# Editing a minibinder against the VdtA carrier domain

The starting design is an 81-residue minibinder that lays its first two helices against a mostly helical patch of its target, the carrier domain of the non-reducing polyketide synthase VdtA from Byssochlamys spectabilis. All structures and binding changes here come from a computational model, not from measurement.

Target sequence: SGTLTEALRIICEQSGVPLAELTDDATFANIGVDSLLALTITSAFVEELDLDVDSSLFMDYPTVADLKRFFDKIN

Starting design: NNFGPEDLPEVQELLKIIYDLIDILIAHFFKLDKNDPEDRVKRKAVLDVVKKTRSVIQFDLTPESLKEIIIEIKEVLKIFQ

Modelled complex:
Amino acid sequence: SGTLTEALRIICEQSGVPLAELTDDATFANIGVDSLLALTITSAFVEELDLDVDSSLFMDYPTVADLKRFFDKIN
Amino acid sequence: NNFGPEDLPEVQELLKIIYDLIDILIAHFFKLDKNDPEDRVKRKAVLDVVKKTRSVIQFDLTPESLKEIIIEIKEVLKIFQ
């Protein structure tokens, strides 16, 4: 979705990881999303995408595939 | 890295302290109402120190800078006392 595309862009911008590395089986832990980065990414999701999420998002959805399912549910 | 190998144990210890303190900040941050103007000020204070902490870890990783950022994190924690 358009929102997913924007979310992945934010993740790439803040993590420094190129979009090509955000494969479905990639884990956010391996991408380098620690508690510091999780907070800043989810804050950007709230402010820029109007999502109702917090930094636990990456614990609840630990892979890129999981996050894609999250965005599928809220569309 | 901006530190020699003899400083590695100290840097690792300071990083553990930082992440423990950040976890406390995050717990408080989740209780704040993003739509409340006073809470938005507190949310900004937390996010600012978190972003600075990331910058220190990424670009100025030394025992001295880590000790300084710990002081700053503790100052922000006082907002929630």
């Amino acid at each position: 979705s358009g929102t997913l595309t924007e979310a992945l862009r934010i993740i790439c911008e803040q993590s420094g990881v190129p979009l090509a590395e955000l494969t479905d089986d990639a884990t956010f832990a391996n991408i380098g999303v620690d508690s510091l980065l999780a907070l800043t990414i989810t804050s950007a999701f709230v402010e820029e995408l109007d999502l109702d999420v917090d930094s636990s998002l990456f614990m609840d959805y630990p892979t890129v595939a999981d996050l894609k399912r999250f965005f599928d549910k809220i569309n | 890295n901006n530190f020699g190998p003899e400083d590695l144990p100290e840097v690792q210890e300071l990083l553990k302290i930082i992440y423990d303190l950040i976890d406390i900040l995050i717990a408080h941050f989740f209780k704040l109402d993003k739509n409340d103007p006073e809470d938005r000020v507190k949310r900004k204070a937390v996010l600012d120190v978190v972003k600075k902490t990331r910058s220190v870890i990424q670009f100025d990783l030394t025992p001295e800078s880590l000790k300084e950022i710990i002081i700053e994190i503790k100052e922000v924690l006082k907002i929630f006392q």

Binder residues Y19, I22, V50, T53 and R54 surround the target's L36, while the binder's F29, L47 and V50 cover target L39. Around this nonpolar center, binder Y19 hydrogen-bonds to target D34, binder F30 rests on target D54 and S55, and binder R40 forms a salt bridge with target E47.

Each mutant is made from and compared with the template, the best design so far.

## I22V and V50L

What happens when I22V shortens a side chain in helix 1 and V50L lengthens one in helix 2? The pair is predicted to weaken binding greatly, so the template stays. Both original residues touch target L36, and V50 also meets target L39. The mutant has no reliable pose, and the two effects cannot be separated.

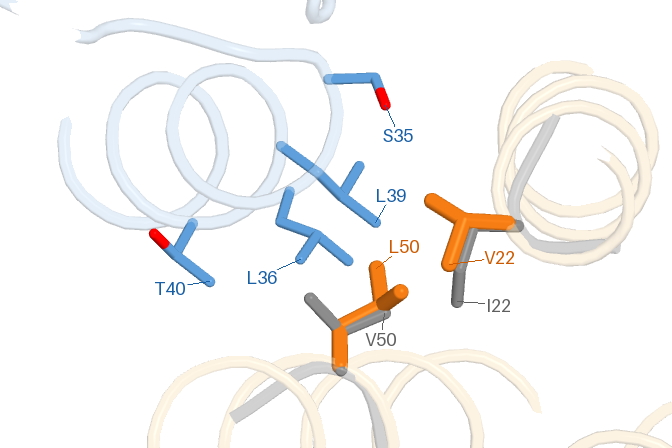
I22V and V50L laid onto the template's pose, with old side chains gray, new ones orange, and target S35, L36, L39 and T40 blue. The close-ups each come from a single predicted structure, whose polar contacts are dashed; the description keeps to bonds found in a majority of the models.

## R43K

How does R43K, which keeps a positive charge in helix 2, fare? The predicted effect is negative, and the edit is dropped. R43 only grazes target S43, V46 and E47, yet the mutant cannot be placed with confidence. Arginine's longer reach and broader charged group may suit this acidic edge better.

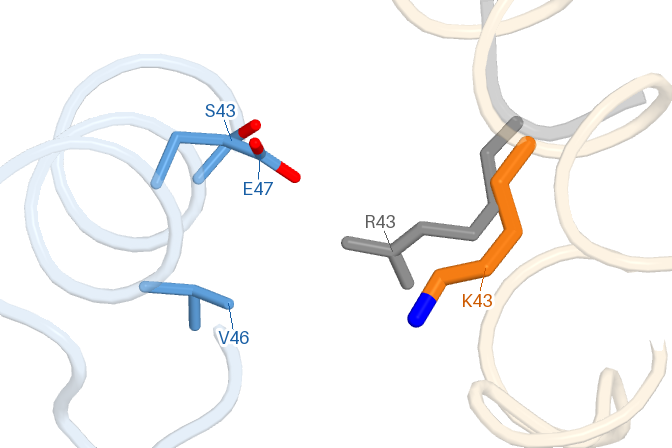
R43K beside target S43, V46 and E47.

## V11I and Q12I

What do two isoleucines in helix 1, V11I and Q12I, do? They are predicted to be harmful, and neither is kept. The original residues make no lasting contact with the target and the mutant's pose is uncertain, so contacts do not explain the result.

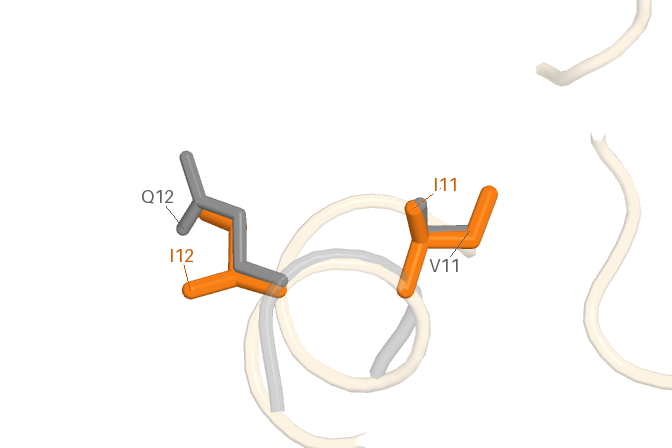
V11I and Q12I laid onto the template's pose, with no target residue close enough to draw.

## F30R and V50F

What follows when F30R removes a ring from helix 1 and V50F adds one to helix 2? Binding is predicted to weaken sharply, and the template stands. F30 lies against target D54 and S55, and V50 against target L36 and L39. An arginine could in principle pair with that aspartate, but no dependable pose emerges, and F30R is not tested alone.

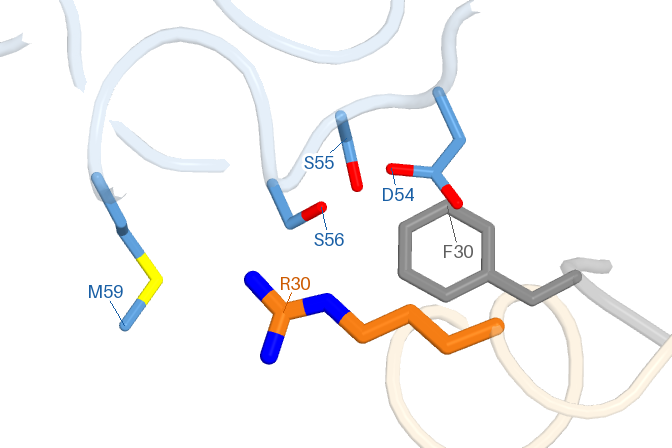
F30R near target D54, S55, S56 and M59.

## R43S

How does a small polar residue in helix 2, R43S, compare? It is predicted to be very harmful and is discarded. Serine has neither the charge nor the length with which arginine brushes target E47. No clear pose is found, though lost attraction to that glutamate is a plausible cause.

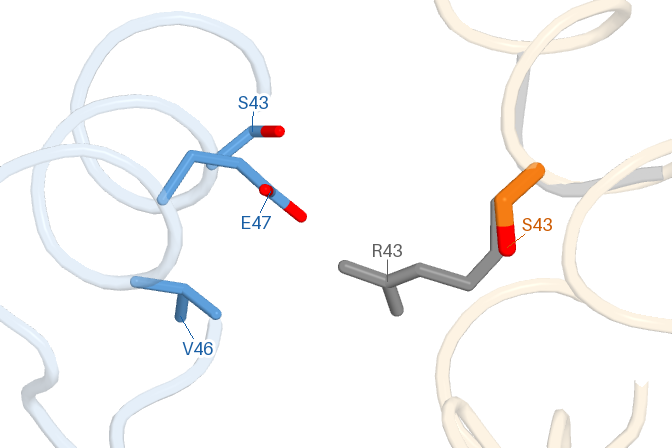
R43S laid onto the template's pose, near target S43, V46 and E47.

## V50F

What does V50F do by itself? Its predicted effect is strongly negative, so valine stays. V50 fits against target L36 and L39, and the mutant finds no settled position. Phenylalanine is also nonpolar, which points to its bulk as the problem. This edit could be enough to explain the loss seen with F30R.

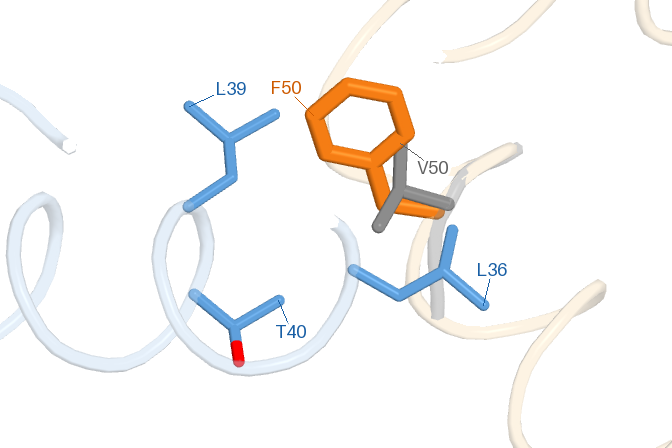
V50F laid onto the template's pose, facing target L36, L39 and T40.

## R54A

What comes of trimming a helix 2 arginine with R54A? The edit is predicted to weaken binding severely and is not kept. Binder R54 hydrogen-bonds to the backbone of target Q14 and lies along target L36 and L37. The mutant's pose is unresolved, but a methyl group cannot donate that bond and probably gives up much of the packing.

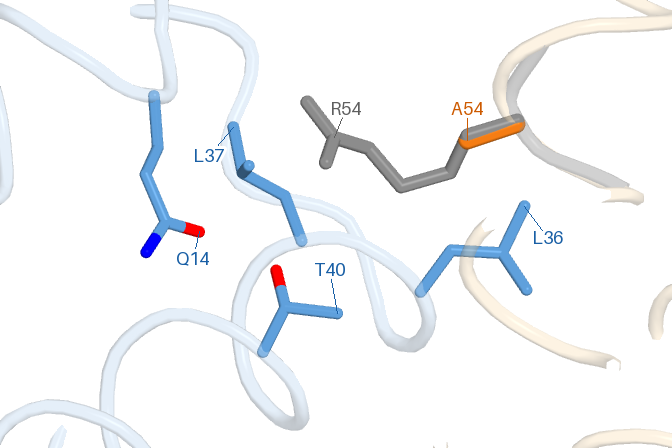
R54A laid onto the template's pose, near target Q14, L36, L37 and T40.

## R43E

What if R43E reverses a charge in helix 2? The predicted effect is strongly negative, leaving the template unchanged. Glutamate would put a negative charge near target E47, where arginine offers a positive one. Without a trustworthy pose, repulsion is only an inference, but a role for charge fits lysine being less damaging than serine or glutamate.

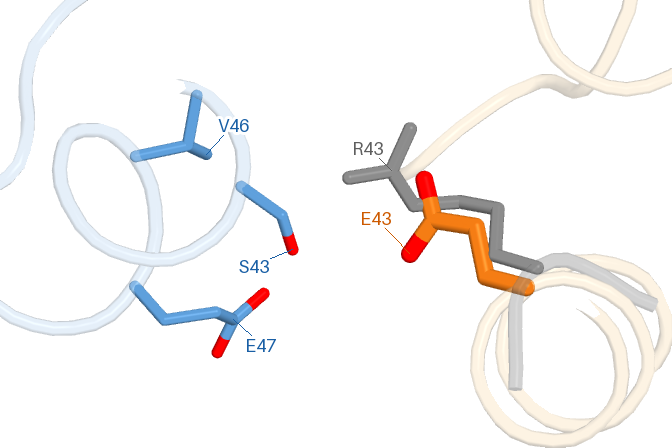
R43E beside target S43, V46 and E47.

## R43M and R54F

How does helix 2 respond when R43M and R54F make two arginines nonpolar? The mutant is predicted to be very harmful to binding and is set aside. Methionine offers target E47 no charge, and phenylalanine's ring cannot hydrogen-bond to the backbone of target Q14. No firm pose is obtained, and either loss or both could be responsible.

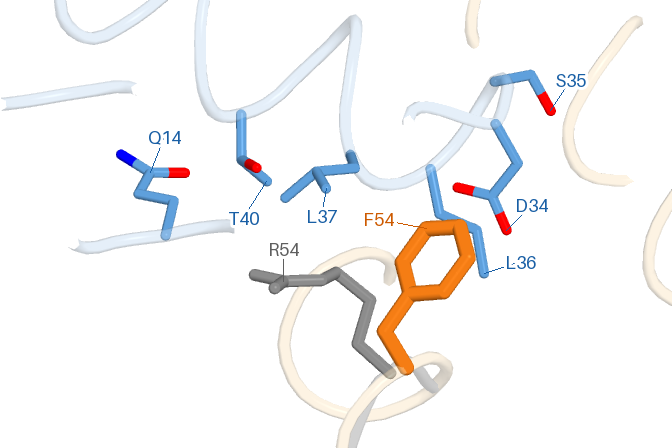
R54F laid onto the template's pose, with target residues including Q14, L36 and L37.

## Y19R

What is the effect of Y19R, which trades a helix 1 ring for a positive charge? It is predicted to weaken binding greatly, so tyrosine remains. Y19 hydrogen-bonds to target D34 and presses against both that residue and target L36. Although arginine complements aspartate in charge, the mutant has no convincing pose, suggesting that the ring's shape matters.

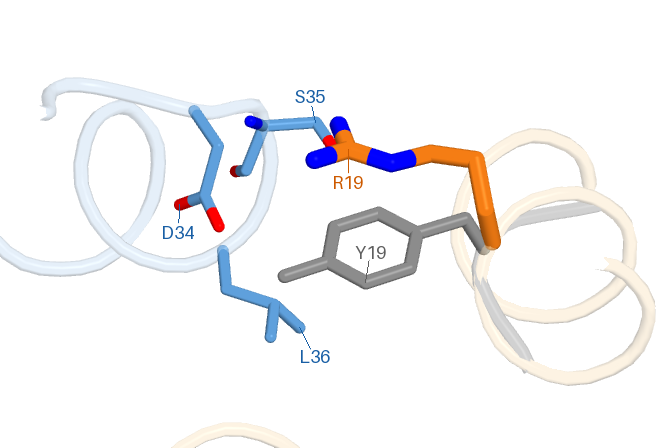
Y19R laid onto the template's pose, near target D34, S35 and L36.

## V50Y and I57V

What do V50Y and I57V, both in helix 2, do together? Their predicted effect is strongly negative, and both are dropped. V50 sits against target L36 and L39, whereas I57 only skims target L36. The mutant cannot be reliably positioned. Crowding by tyrosine would match the V50F result, though I57V may contribute.

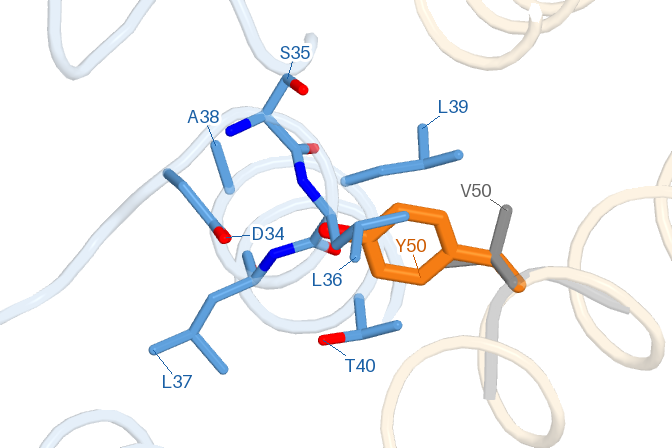
V50Y laid onto the template's pose, facing target residues D34 through T40.

## Y19N

How does Y19N, a shorter polar side chain in helix 1, fare? It is predicted to be very harmful, and the template holds. Asparagine can donate hydrogen bonds, but probably cannot reach target D34 while covering target L36 as tyrosine does. The pose is again uncertain, and both replacements suggest a need for the ring and hydroxyl that tyrosine combines.

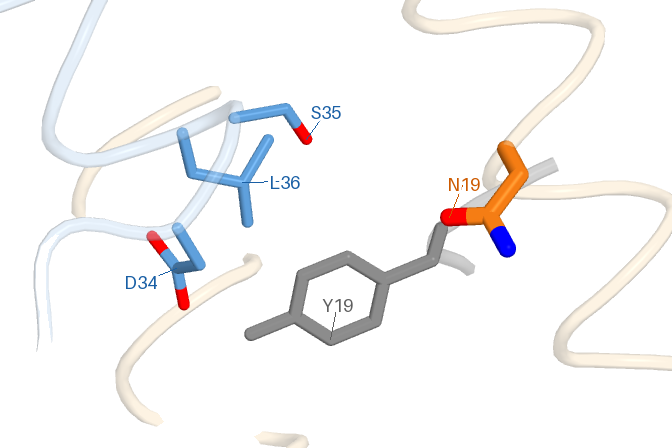
Y19N laid onto the template's pose, near target D34, S35 and L36.

## Q12L and V50A

What happens with Q12L in helix 1 and V50A in helix 2? The pair is predicted to strengthen binding, and this mutant becomes the template. Position 12 has no steady target contact before or after. Where valine packs against target L36 and L39, alanine only brushes them and target T40.

Elsewhere, binder D23 gains a hydrogen bond to target S35, and binder R54 gains a hydrogen bond and packing with target Q14. The binder's K34 and K51 stop packing against target V46 and T40, respectively, and its R40 loses the salt bridge to target E47. A smaller residue at 50 may let the helices settle differently, consistent with the losses in every mutant that enlarges it, but neither edit is isolated.

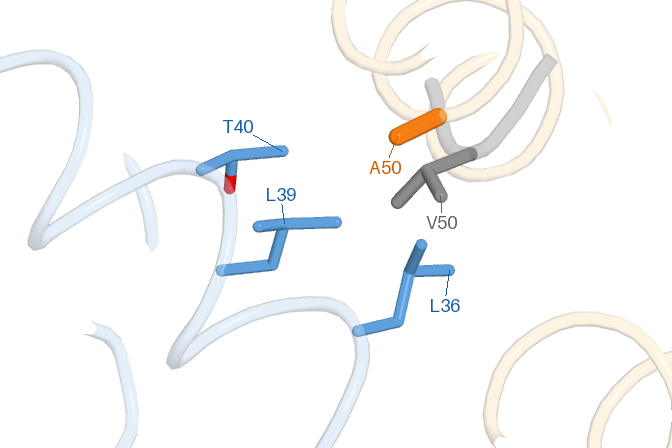
V50A facing target L36, L39 and T40.

## F30W

What does enlarging a helix 1 ring with F30W do? The predicted effect is strongly positive, and the edit joins the template. Before the edit, F30 packs only against target D54. Tryptophan keeps that contact, spreads over target L39, T42, V46 and S55, and hydrogen-bonds to that serine. Its broad indole, which carries a donor NH, seems well matched to this partly nonpolar, partly polar surface. Binder K34 also regains target V46, while binder R54 loses packing with target Q14 and T40.

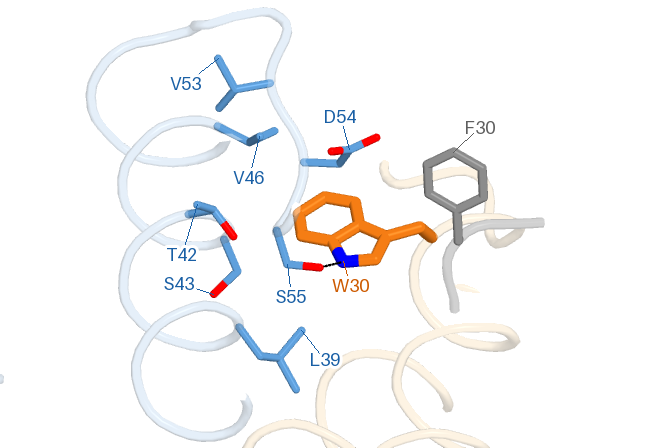
F30W among target L39, T42, S43, V46, V53, D54 and S55.

## V49L

How does the larger nonpolar side chain of V49L in helix 2 fare? It is predicted to be helpful and is carried forward. Neither valine nor leucine holds a contact with the target here, but nearby binder L47 gains one with target T40. The benefit may be indirect, perhaps through packing within the binder.

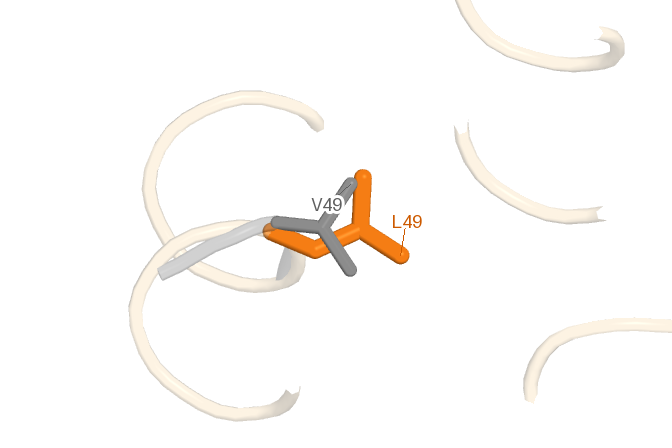
V49L, with no target residue close enough to draw.

## W30D and V76L

What results from W30D in helix 1 together with V76L in helix 3? The mutant is predicted to weaken binding, so neither edit is adopted. Aspartate still touches target D54 and hydrogen-bonds to target S55, but it gives up target L39, T42 and V46 and brings a like charge close to target D54. Binder F29 and L47 lose contact with target S43 and T40, respectively, and binder R43 loses a salt bridge to target E47. Position 76 has no steady target contact either way, making W30D the likelier, though unproven, cause.

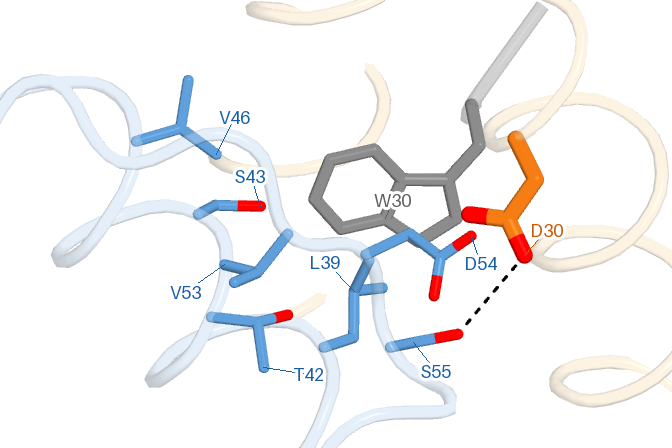
W30D among target L39, T42, S43, V46, V53, D54 and S55.

## T53L

What if T53L makes a helix 2 side chain larger and less polar? It is predicted to be very harmful, and threonine is retained. Both residues touch target L36, but in the mutant binder I22 loses its contact with that leucine, while binder R54 gains a hydrogen bond to target Q14. The extra bulk may disturb the fit around target L36, although these modest changes hardly explain so large a loss.

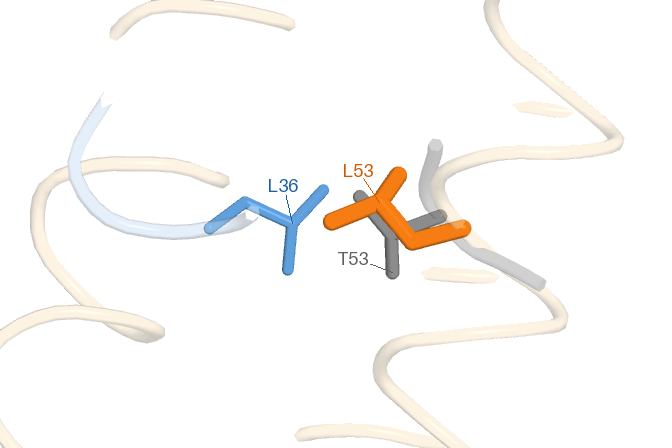
T53L beside target L36.

## The resulting design

The best design carries Q12L, F30W, V49L and V50A. It is predicted to bind far more strongly than the starting design, and its interface is modelled with confidence.

Final sequence: NNFGPEDLPEVLELLKIIYDLIDILIAHFWKLDKNDPEDRVKRKAVLDLAKKTRSVIQFDLTPESLKEIIIEIKEVLKIFQ

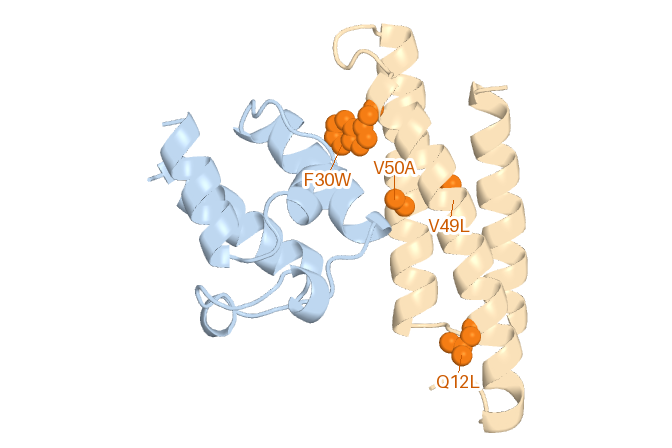
The whole final complex, with the target pale blue, the binder pale orange and side chains that differ from the start as orange spheres.

## What this target wants from a binder

The predictions favor a close, uncrowded fit around target L36 and L39. In the final model, binder Y19, I22 and T53 enclose the first leucine, and binder I26, F29, W30 and L47 cover the second. Position 50 appears to need a small side chain: alanine does best, though it is tested only alongside Q12L. Tryptophan at 30 gives the clearest predicted gain, combining broad packing with a hydrogen bond to target S55, and leucine at 49 seems to help from behind the interface.

Around that center, the predictions favor particular polar partners: binder Y19 for target D34, binder R54 for the backbone of target Q14, and binder R43 for target E47. The final model also pairs binder R40 with target E47 and binder D23 with target S35, although neither binder position is edited.

The predictions argue against bulky residues at binder position 50, leucine at 53, and replacing Y19, R43 or R54. They probably also disfavor trading the broad ring at 30 for an acid beside target D54.